The target is an RNA polymerase sigma factor from Bacillaceae, possibly just one domain of it.

Target sequence: MGIHQEDKECLYEARGQLKDEVVEYKQLLTELKIKANDLASCCPKNPDTRQEAIKVAKLISENRCLSTYIKKKKKPPLKELKRFPIEYHKTIKKYKKYIIALSIIYIKEFNHIKRYISL

Starting nanobody, numbered sequentially along the chain: QVQLVETGGGLVQAGGSLRLSCAASGSTFSVPAMGWFRQAPGKEREFVATIPKSDGGTYYADSVKGRFTISRDNGKNMVYLQMHSLKPEDTAIYYCAASNLFLFGHPDFYDYWGQGTQVTVSS

Predicted complex (target, then binder):
């Protein structure tokens, strides 16, 4: 009686899934020209502002035009961000790169990374 | 190039306090987050605390909330972990870590690691 080969391969893949998402995420951030210095300066301290940024990122990912633009052009959709409701403008203006970085997580459905965003 | 060196570990009685220090070399240290992890014998490295460079505040594992405080001194390129009300379960090697991402809570998000400092809490 031995260990099922399928169980062993499944366990191995599960342990590597977060790491694979992180590798791809870093590559996408590089393609979007979002650098570590940009992220170092942009995470909101205020929990309400942080939740608002997350909400905007989700709205971007749920918009087919915006998500397709980001995936295909590898660029932030700056004009369309200005068309968001006025209540989001201060957050978008200050945290634009953070919001785009978050949106990638939702657009690409990085399900393992998602567990670490705002819990 | 970033190099991290931890100091301040040692033996302490339960209920006691200890302050860990992490010195970052390479002068300008411009990463989104720095933090502390720990690894007890036979266990995986686990998140303890993180301090983002930005206005994001500080974050702690549930097991250390209210007992540990992370802080940062950018003038000295130092990150600190002040530990109070220490328990035998806190016994571990403590690692300083730095991340190029704004994500934290798992070792796979961190790019730079110190060599670790032992903390032993006796009952």
């Amino acid at each position: 009686m031995g260990i099922h080969q399928e169980d062993k391969e499944c366990l191995y893949e599960a342990r590597g899934q977060l790491k694979d998402e992180v590798v791809e995420y870093k590559q996408l951030l590089t393609e979007l020209k979002i650098k570590a210095n940009d992220l170092a300066s942009c995470c909101p301290k205020n929990p309400d502002t942080r939740q608002e940024a997350i909400k905007v990122a989700k709205l971007i990912s749920e918009n087919r035009c915006l998500s397709t633009y980001i995936k295909k052009k590898k660029k932030p959709p700056l004009k369309e961000l200005k068309r968001f409701p006025i209540e989001y403008h201060k957050t978008i203006k200050k945290y634009k790169k953070y919001i785009i970085a978050l949106s990638i997580i939702y657009i690409k459905e990085f399900n393992h990374i998602k567990r670490y965003i705002s819990l | 190039q970033v190099q991290l060196v931890e100091t301040g570990g040692g033996l302490v009685q339960a209920g006691g306090s200890l302050r860990l220090s992490c010195a970052a070399s390479g002068s300008t240290f411009s990463v989104p987050a720095m933090g502390w992890f720990r690894q007890a014998p036979g266990k995986e490295r686990e998140f303890v605390a993180t301090i983002p460079k930005s206005d994001g505040g500080t974050y702690y594992a549930d097991s250390v909330k209210g007992r540990f405080t992370i802080s940062r001194d950018n003038g000295k390129n130092m990150v600190y972990l002040q530990m109070h009300s220490l328990k035998p379960e806190d016994t571990a090697i403590y690692y300083c870590a730095a991340s190029n991402l704004f994500l934290f809570g798992h070792p796979d998000f961190y790019d730079y690691w110190g060599q670790g400092t032992q903390v032993t809490v006796s009952s």

The structures and binding effects here are model predictions, and experiments might show something different.

## Variant 1: positions 54 and 102

The first variant is p.Ser54Val/p.Phe102Met. In the nanobody's CDR2, Ser54 forms a backbone hydrogen bond with target Ala40 and rests against Ser41. In CDR3, Phe102 sits among the target's Tyr25, Leu39, Tyr98, Ala101 and Leu102.

The pair is computed to be highly unfavorable, so the starting design remains the parent, the best so far. No reliable binding pose emerges. Flexible methionine may fill the hydrophobic pocket poorly, or branched valine may strain CDR2.

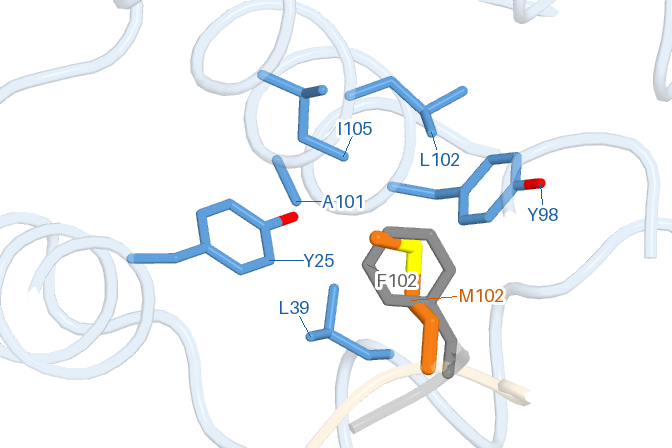
The p.Phe102Met replacement, old side chain in gray and new in orange, with target residues including Tyr25, Leu39 and Tyr98 in blue. Only one of the repeated predictions is pictured each time, with dashes for its possible hydrogen bonds; the description keeps to bonds found in a majority of the models.

## Variant 2: positions 30 and 52

In p.Ser30Gly/p.Pro52Arg, the CDR1 serine only grazes target Asn37, and the CDR2 proline has no consistent contact.

This variant outperforms the parent in silico, and both replacements are carried forward. Gly30 brushes target Asn37 and Ala40, while Arg52 hydrogen-bonds to the backbone of target Leu119. Binder Asp55 gains a salt bridge to target Arg50 and Leu103 reaches target Tyr116, though Phe102 leaves target Tyr25. The new contacts may outweigh the cost of placing Arg52 near the similarly charged Arg50.

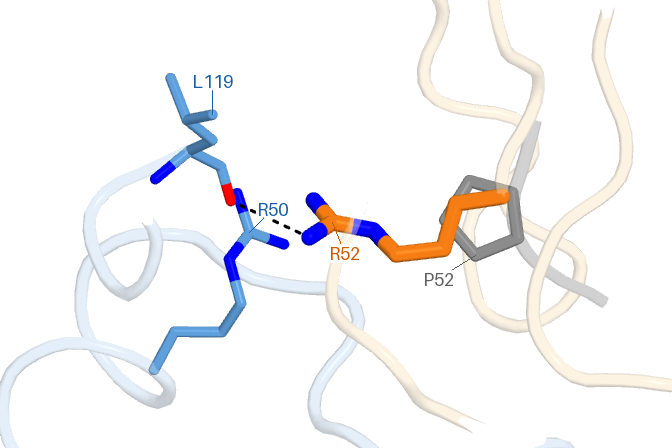
The p.Pro52Arg replacement with target Arg50 and Leu119.

## Variant 3: positions 59 and 108

Next comes p.Tyr59Trp/p.Asp108Gln. Tyr59 in CDR2 lies against target Leu119, and Asp108 in CDR3 against target Leu18 and Lys19.

The variant scores far below the parent and is dropped. Trp59 keeps Leu119 and Gln108 keeps only Lys19, but the whole pose shifts. Binder Pro32 trades target Ala36 and Leu39 for Asn37, and binder Glu44 forms a salt bridge with target Arg15. A bulkier ring, or the loss of negative charge beside Lys19, could be pushing the nanobody into a poorer fit.

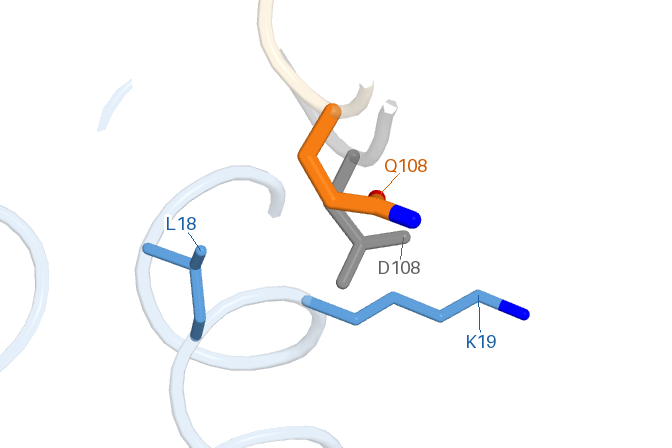
The p.Asp108Gln replacement with target Leu18 and Lys19.

## Variant 4: positions 54 and 101

With p.Ser54Ala/p.Leu101Phe, the replacements fall on a CDR2 serine that now touches target Cys43 and a CDR3 leucine lying against target Tyr25 and Lys26.

They are expected to hurt binding, and neither is kept. Phe101 holds the leucine's partners and binder Phe102 regains Tyr25, but Ala54 merely skims target Ala40 and Lys45. Binder Pro32 loses target Ala36 and Leu39, and binder Lys53 loses Ala40. Looser packing by CDR1 and CDR2 is a plausible cause.

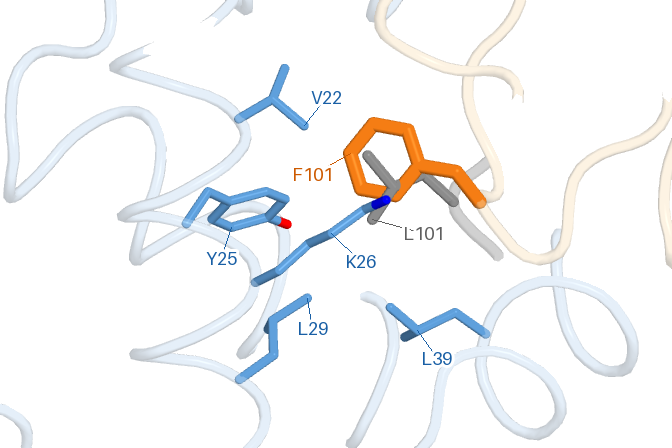
The p.Leu101Phe replacement with target residues including Tyr25 and Lys26.

## Variant 5: positions 32 and 53

The replacements p.Pro32Trp/p.Lys53Tyr put aromatic rings in CDR1 and CDR2. Pro32 nestles against target Ala36, Leu39 and Ala40, and Lys53 also touches Ala40.

The change is predicted to impair binding, so the parent stands. Trp32 retains only Ala40, and Tyr53 finds no lasting partner. Binder Ser54 and Tyr59 come away from target Cys43 and Leu119, respectively. This alanine-rich stretch of helix probably offers little room for large rings.

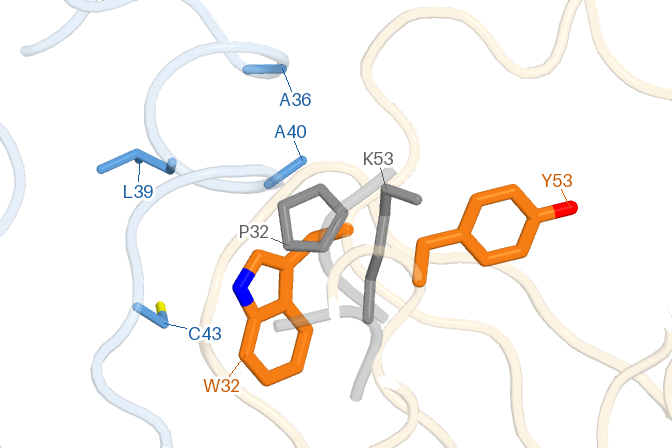
The p.Pro32Trp/p.Lys53Tyr replacements with target Ala36, Leu39, Ala40 and Cys43.

## Variant 6: positions 55 and 106

In p.Asp55Glu/p.His106Trp, the CDR2 aspartate touches target Lys45 and pairs with Arg50. The CDR3 histidine rests on target Leu18 and Tyr116.

The variant badly underperforms the parent in silico and is set aside. The model cannot place it with confidence. Glutamate preserves the charge, so size is the likelier problem, whether from the longer acid or the broader tryptophan ring.

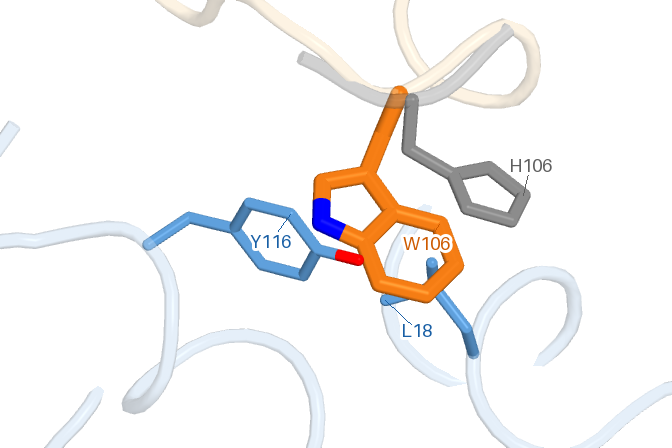
The p.His106Trp replacement, overlaid on the parent's pose, with target Leu18 and Tyr116.

## Variant 7: positions 103 and 111

Both replacements in p.Leu103Ser/p.Asp111Asn lie in CDR3. Leu103 contacts the target's Tyr25, Ile113 and Tyr116, while Asp111 makes a salt bridge with target Lys26.

Together they are computed to be strongly unfavorable, and the parent stays. The pose becomes uncertain. Serine is too small and polar to mimic leucine's packing, and asparagine lacks the charge for a salt bridge, so either could be responsible.

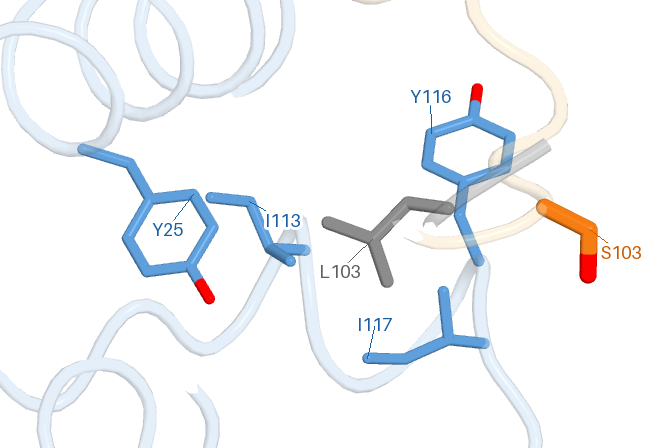
The p.Leu103Ser replacement with target Tyr25, Ile113, Tyr116 and Ile117.

## Variant 8: positions 52 and 108

The pair p.Arg52Asn/p.Asp108Arg alters the CDR2 arginine that bonds to target Leu119's backbone and the CDR3 aspartate beside target Leu18 and Lys19.

It is expected to hurt binding severely and goes no further. No dependable pose is found. Removing the charge clash with target Arg50 is apparently not enough: asparagine may fall short of Leu119, and Arg108 would bring positive charge next to Lys19.

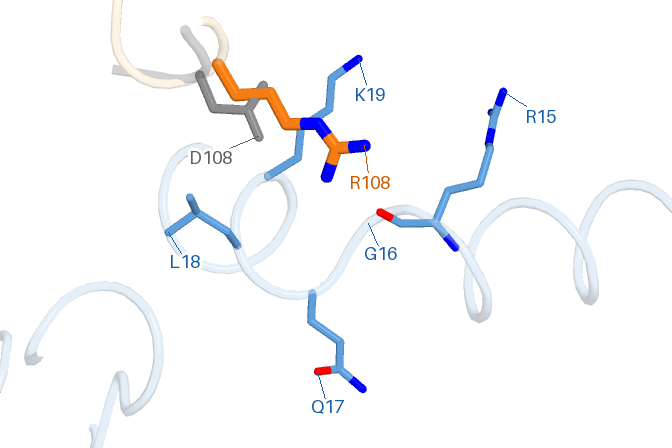
The p.Asp108Arg replacement, overlaid on the parent's pose, with target residues including Arg15, Leu18 and Lys19.

## Variant 9: positions 101 and 111

In p.Leu101Asp/p.Asp111Tyr, both CDR3 residues meet target Lys26. Leu101 leans on it and on Tyr25, and Asp111 pairs with its charge.

This variant lands far below the parent in the predictions and is discarded. It has no well-defined pose. Moving the acid to position 101 probably puts a charge where hydrophobic packing fits best, while tyrosine cannot maintain the salt bridge.

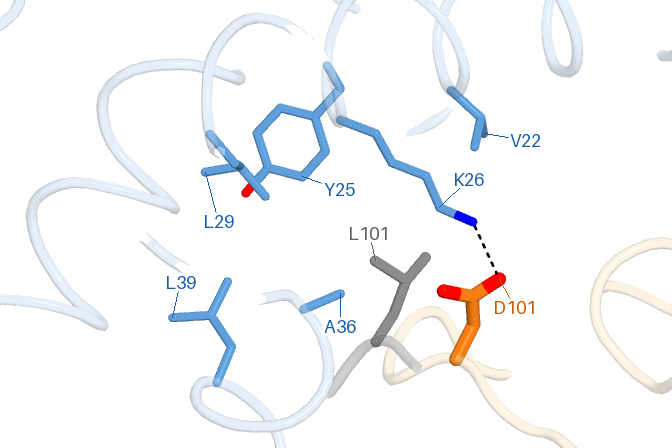
The p.Leu101Asp replacement with target residues including Val22, Tyr25 and Lys26.

## Variant 10: positions 59 and 109

The replacements p.Tyr59Phe/p.Phe109Tyr remove a hydroxyl from CDR2 and add one to CDR3. Tyr59 touches target Leu119, and Phe109 sits against target Leu18, Val22 and Tyr116.

Small as they are, the changes are predicted to impair binding sharply, and the parent is retained. The model settles on no clear pose. Burying a hydroxyl in the greasy patch around position 109 may be costly, though the loss at 59 could also matter.

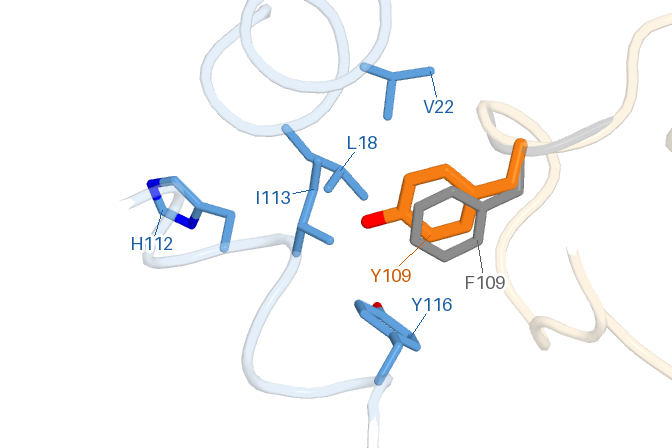
The p.Phe109Tyr replacement, overlaid on the parent's pose, with target residues including Leu18, Val22 and Tyr116.

## Variant 11: positions 108 and 109

Neighbors in CDR3 change in p.Asp108Asn/p.Phe109Tyr. Both touch target Leu18, with Asp108 also meeting Lys19, and Phe109 meeting Val22 and Tyr116.

In silico, the variant underperforms by a wide margin and is not kept. Its placement is unreliable. Tyr109 again looks suspect, but so does losing the acid beside Lys19, which glutamine and arginine also removed. Neither change is tested alone.

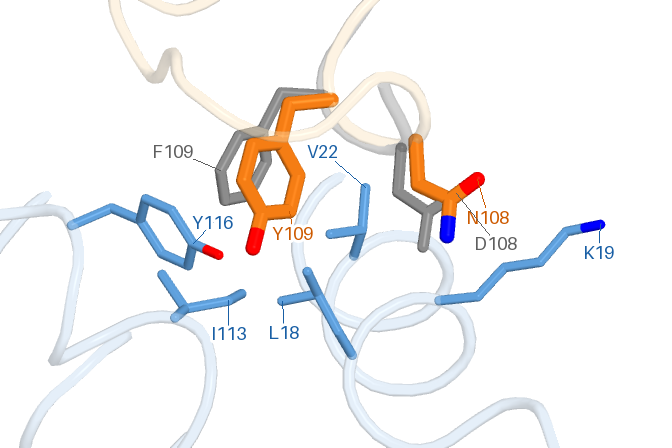
The p.Asp108Asn/p.Phe109Tyr replacements, overlaid on the parent's pose, with target residues including Leu18, Lys19 and Val22.

## Variant 12: positions 105 and 109

In p.Gly105Met/p.Phe109Val, the CDR3 glycine scarcely reaches target Tyr116, while the phenylalanine spans target Leu18, Val22 and Tyr116.

The result is computed to be unfavorable, leaving the parent in place. Met105 lies against Tyr116 and forms a backbone hydrogen bond with it, but Val109 keeps only Val22. Binder Leu103 leaves target Tyr25 and Ile113 for Ser118, and binder Tyr59 loses target Leu119. The new contacts along the target's C-terminal end seem not to repay the lost hydrophobic packing.

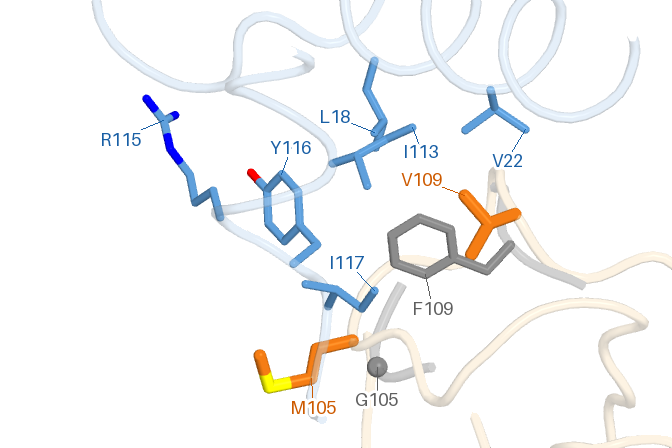
The p.Gly105Met/p.Phe109Val replacements with target residues including Leu18, Val22 and Tyr116.

## Variant 13: positions 55 and 102

Tyrosine enters CDR2 and CDR3 with p.Asp55Tyr/p.Phe102Tyr. Asp55 engages target Lys45 and Arg50, and Phe102 fits against target Leu39, Tyr98 and Leu102.

The pair is expected to hurt a great deal, so it is left behind. No convincing pose is predicted. The hydrophobic pocket may not accommodate a hydroxyl, and a bulky neutral ring at 55 may suit its basic neighbors poorly.

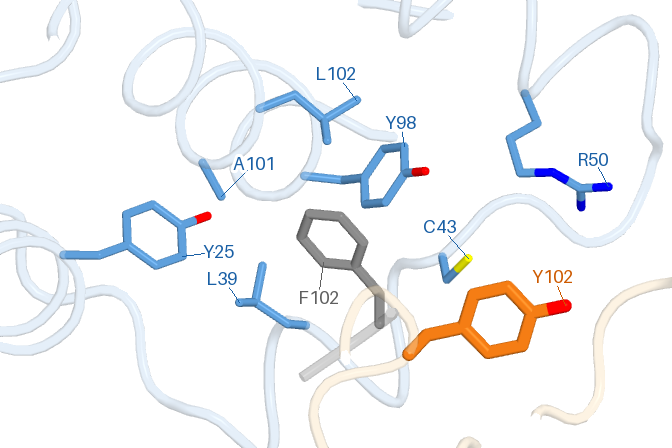
The p.Phe102Tyr replacement with target residues including Leu39, Tyr98 and Leu102.

## Variant 14: positions 52 and 53

The variant p.Arg52Asp/p.Lys53Ile removes adjacent positive charges from CDR2. Arg52 sits near target Arg50 and bonds to Leu119's backbone, while Lys53 touches target Ala40.

It scores well below the parent, a large drop, and is abandoned. The model gives no trustworthy pose. Aspartate might seem a natural partner for Arg50, but it cannot donate arginine's hydrogen bond, and branched isoleucine may fit awkwardly against Ala40.

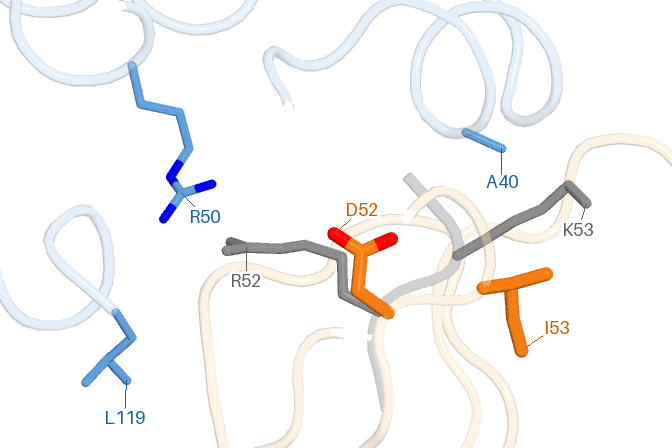
The p.Arg52Asp/p.Lys53Ile replacements, overlaid on the parent's pose, with target Ala40, Arg50 and Leu119.

## Variant 15: positions 31 and 100

Each side chain in p.Val31Leu/p.Asn100Gln grows by a carbon. Val31 in CDR1 just brushes target Ala40, and Asn100 in CDR3 rests on target Ala36.

The pair is predicted to improve binding, and this variant becomes the parent. Leu31 lightly touches both alanines, and Gln100 stays on Ala36. Binder Ser54 moves from target Cys43 to Ser41, and binder Asp55 loses its salt bridge with target Arg50. A snugger fit along the helix is possible, but the contacts do not clearly explain the gain.

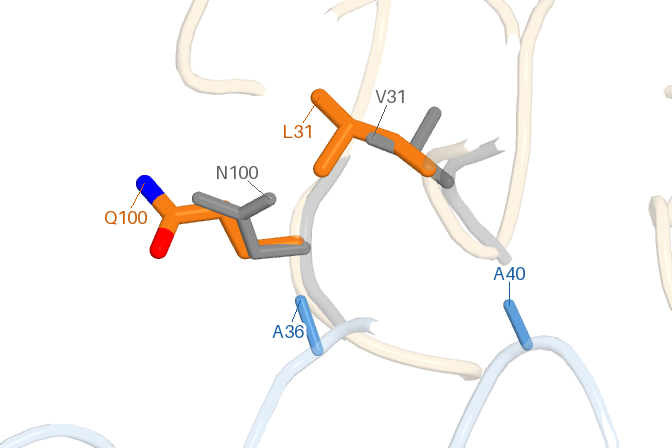
The p.Val31Leu/p.Asn100Gln replacements with target Ala36 and Ala40.

## Variant 16: positions 29 and 102

In p.Phe29Ser/p.Phe102Pro, the CDR1 phenylalanine has no regular target contact. The CDR3 one is surrounded by target Leu39, Cys43, Tyr98 and Leu102.

This variant underperforms the new parent in silico and is not adopted. Ser29 grazes target Asn37 and Ala40, and Pro102 retains only Leu39 and Tyr98. Binder Gly30 gains a backbone hydrogen bond to Asn37, while binder Ser54 loses its own to Ala40. Proline likely underfills the pocket, although a pose survives here, unlike in the methionine and tyrosine variants.

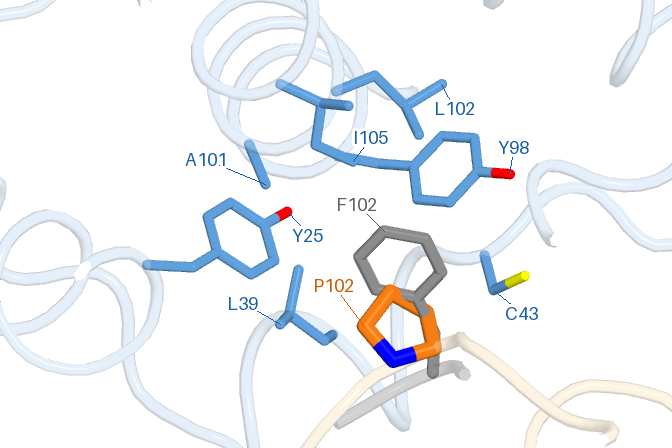
The p.Phe102Pro replacement with target residues including Leu39, Cys43, Tyr98 and Leu102.

## The resulting design

The best design overall is variant 15, which carries p.Ser30Gly/p.Val31Leu/p.Pro52Arg/p.Asn100Gln. It is predicted to bind better than the starting nanobody, with a confidently modelled interface.

Its sequence: QVQLVETGGGLVQAGGSLRLSCAASGSTFGLPAMGWFRQAPGKEREFVATIRKSDGGTYYADSVKGRFTISRDNGKNMVYLQMHSLKPEDTAIYYCAASQLFLFGHPDFYDYWGQGTQVTVSS

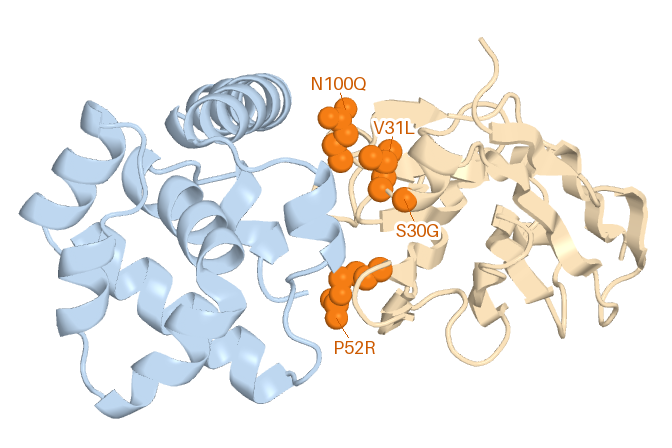
The whole complex, with the target in pale blue, the nanobody in pale orange and the side chains that differ from the start as orange spheres.

## What the target wants

Replacements always came in pairs, so preferences at single positions are inferences. The predictions favor a hydrophobic CDR3 core: Leu101 on target Tyr25 and Lys26, Phe102 in the pocket of target Leu39, Tyr98 and Leu102, Leu103 on target Tyr25, Ile113 and Tyr116, and Phe109 on target Leu18, Val22 and Tyr116. Beside this core they favor His106 and short acids, with Asp108 near target Lys19 and Asp111 paired with target Lys26.

Along the target's Ala36 to Ala40 helix, they favor compact Pro32 and Ser54 and flexible Lys53, with Gly30, Leu31 and Gln100 nearby. Asp55 suits target Lys45, and Tyr59 suits target Leu119. Arg52 is preferred despite the nearby target Arg50, though its hydrogen bond to Leu119 is not seen in the final model.

The predictions argue against adding hydroxyls or charge to the hydrophobic core, shrinking its side chains, removing the CDR3 acids, or placing large rings against the target's alanines.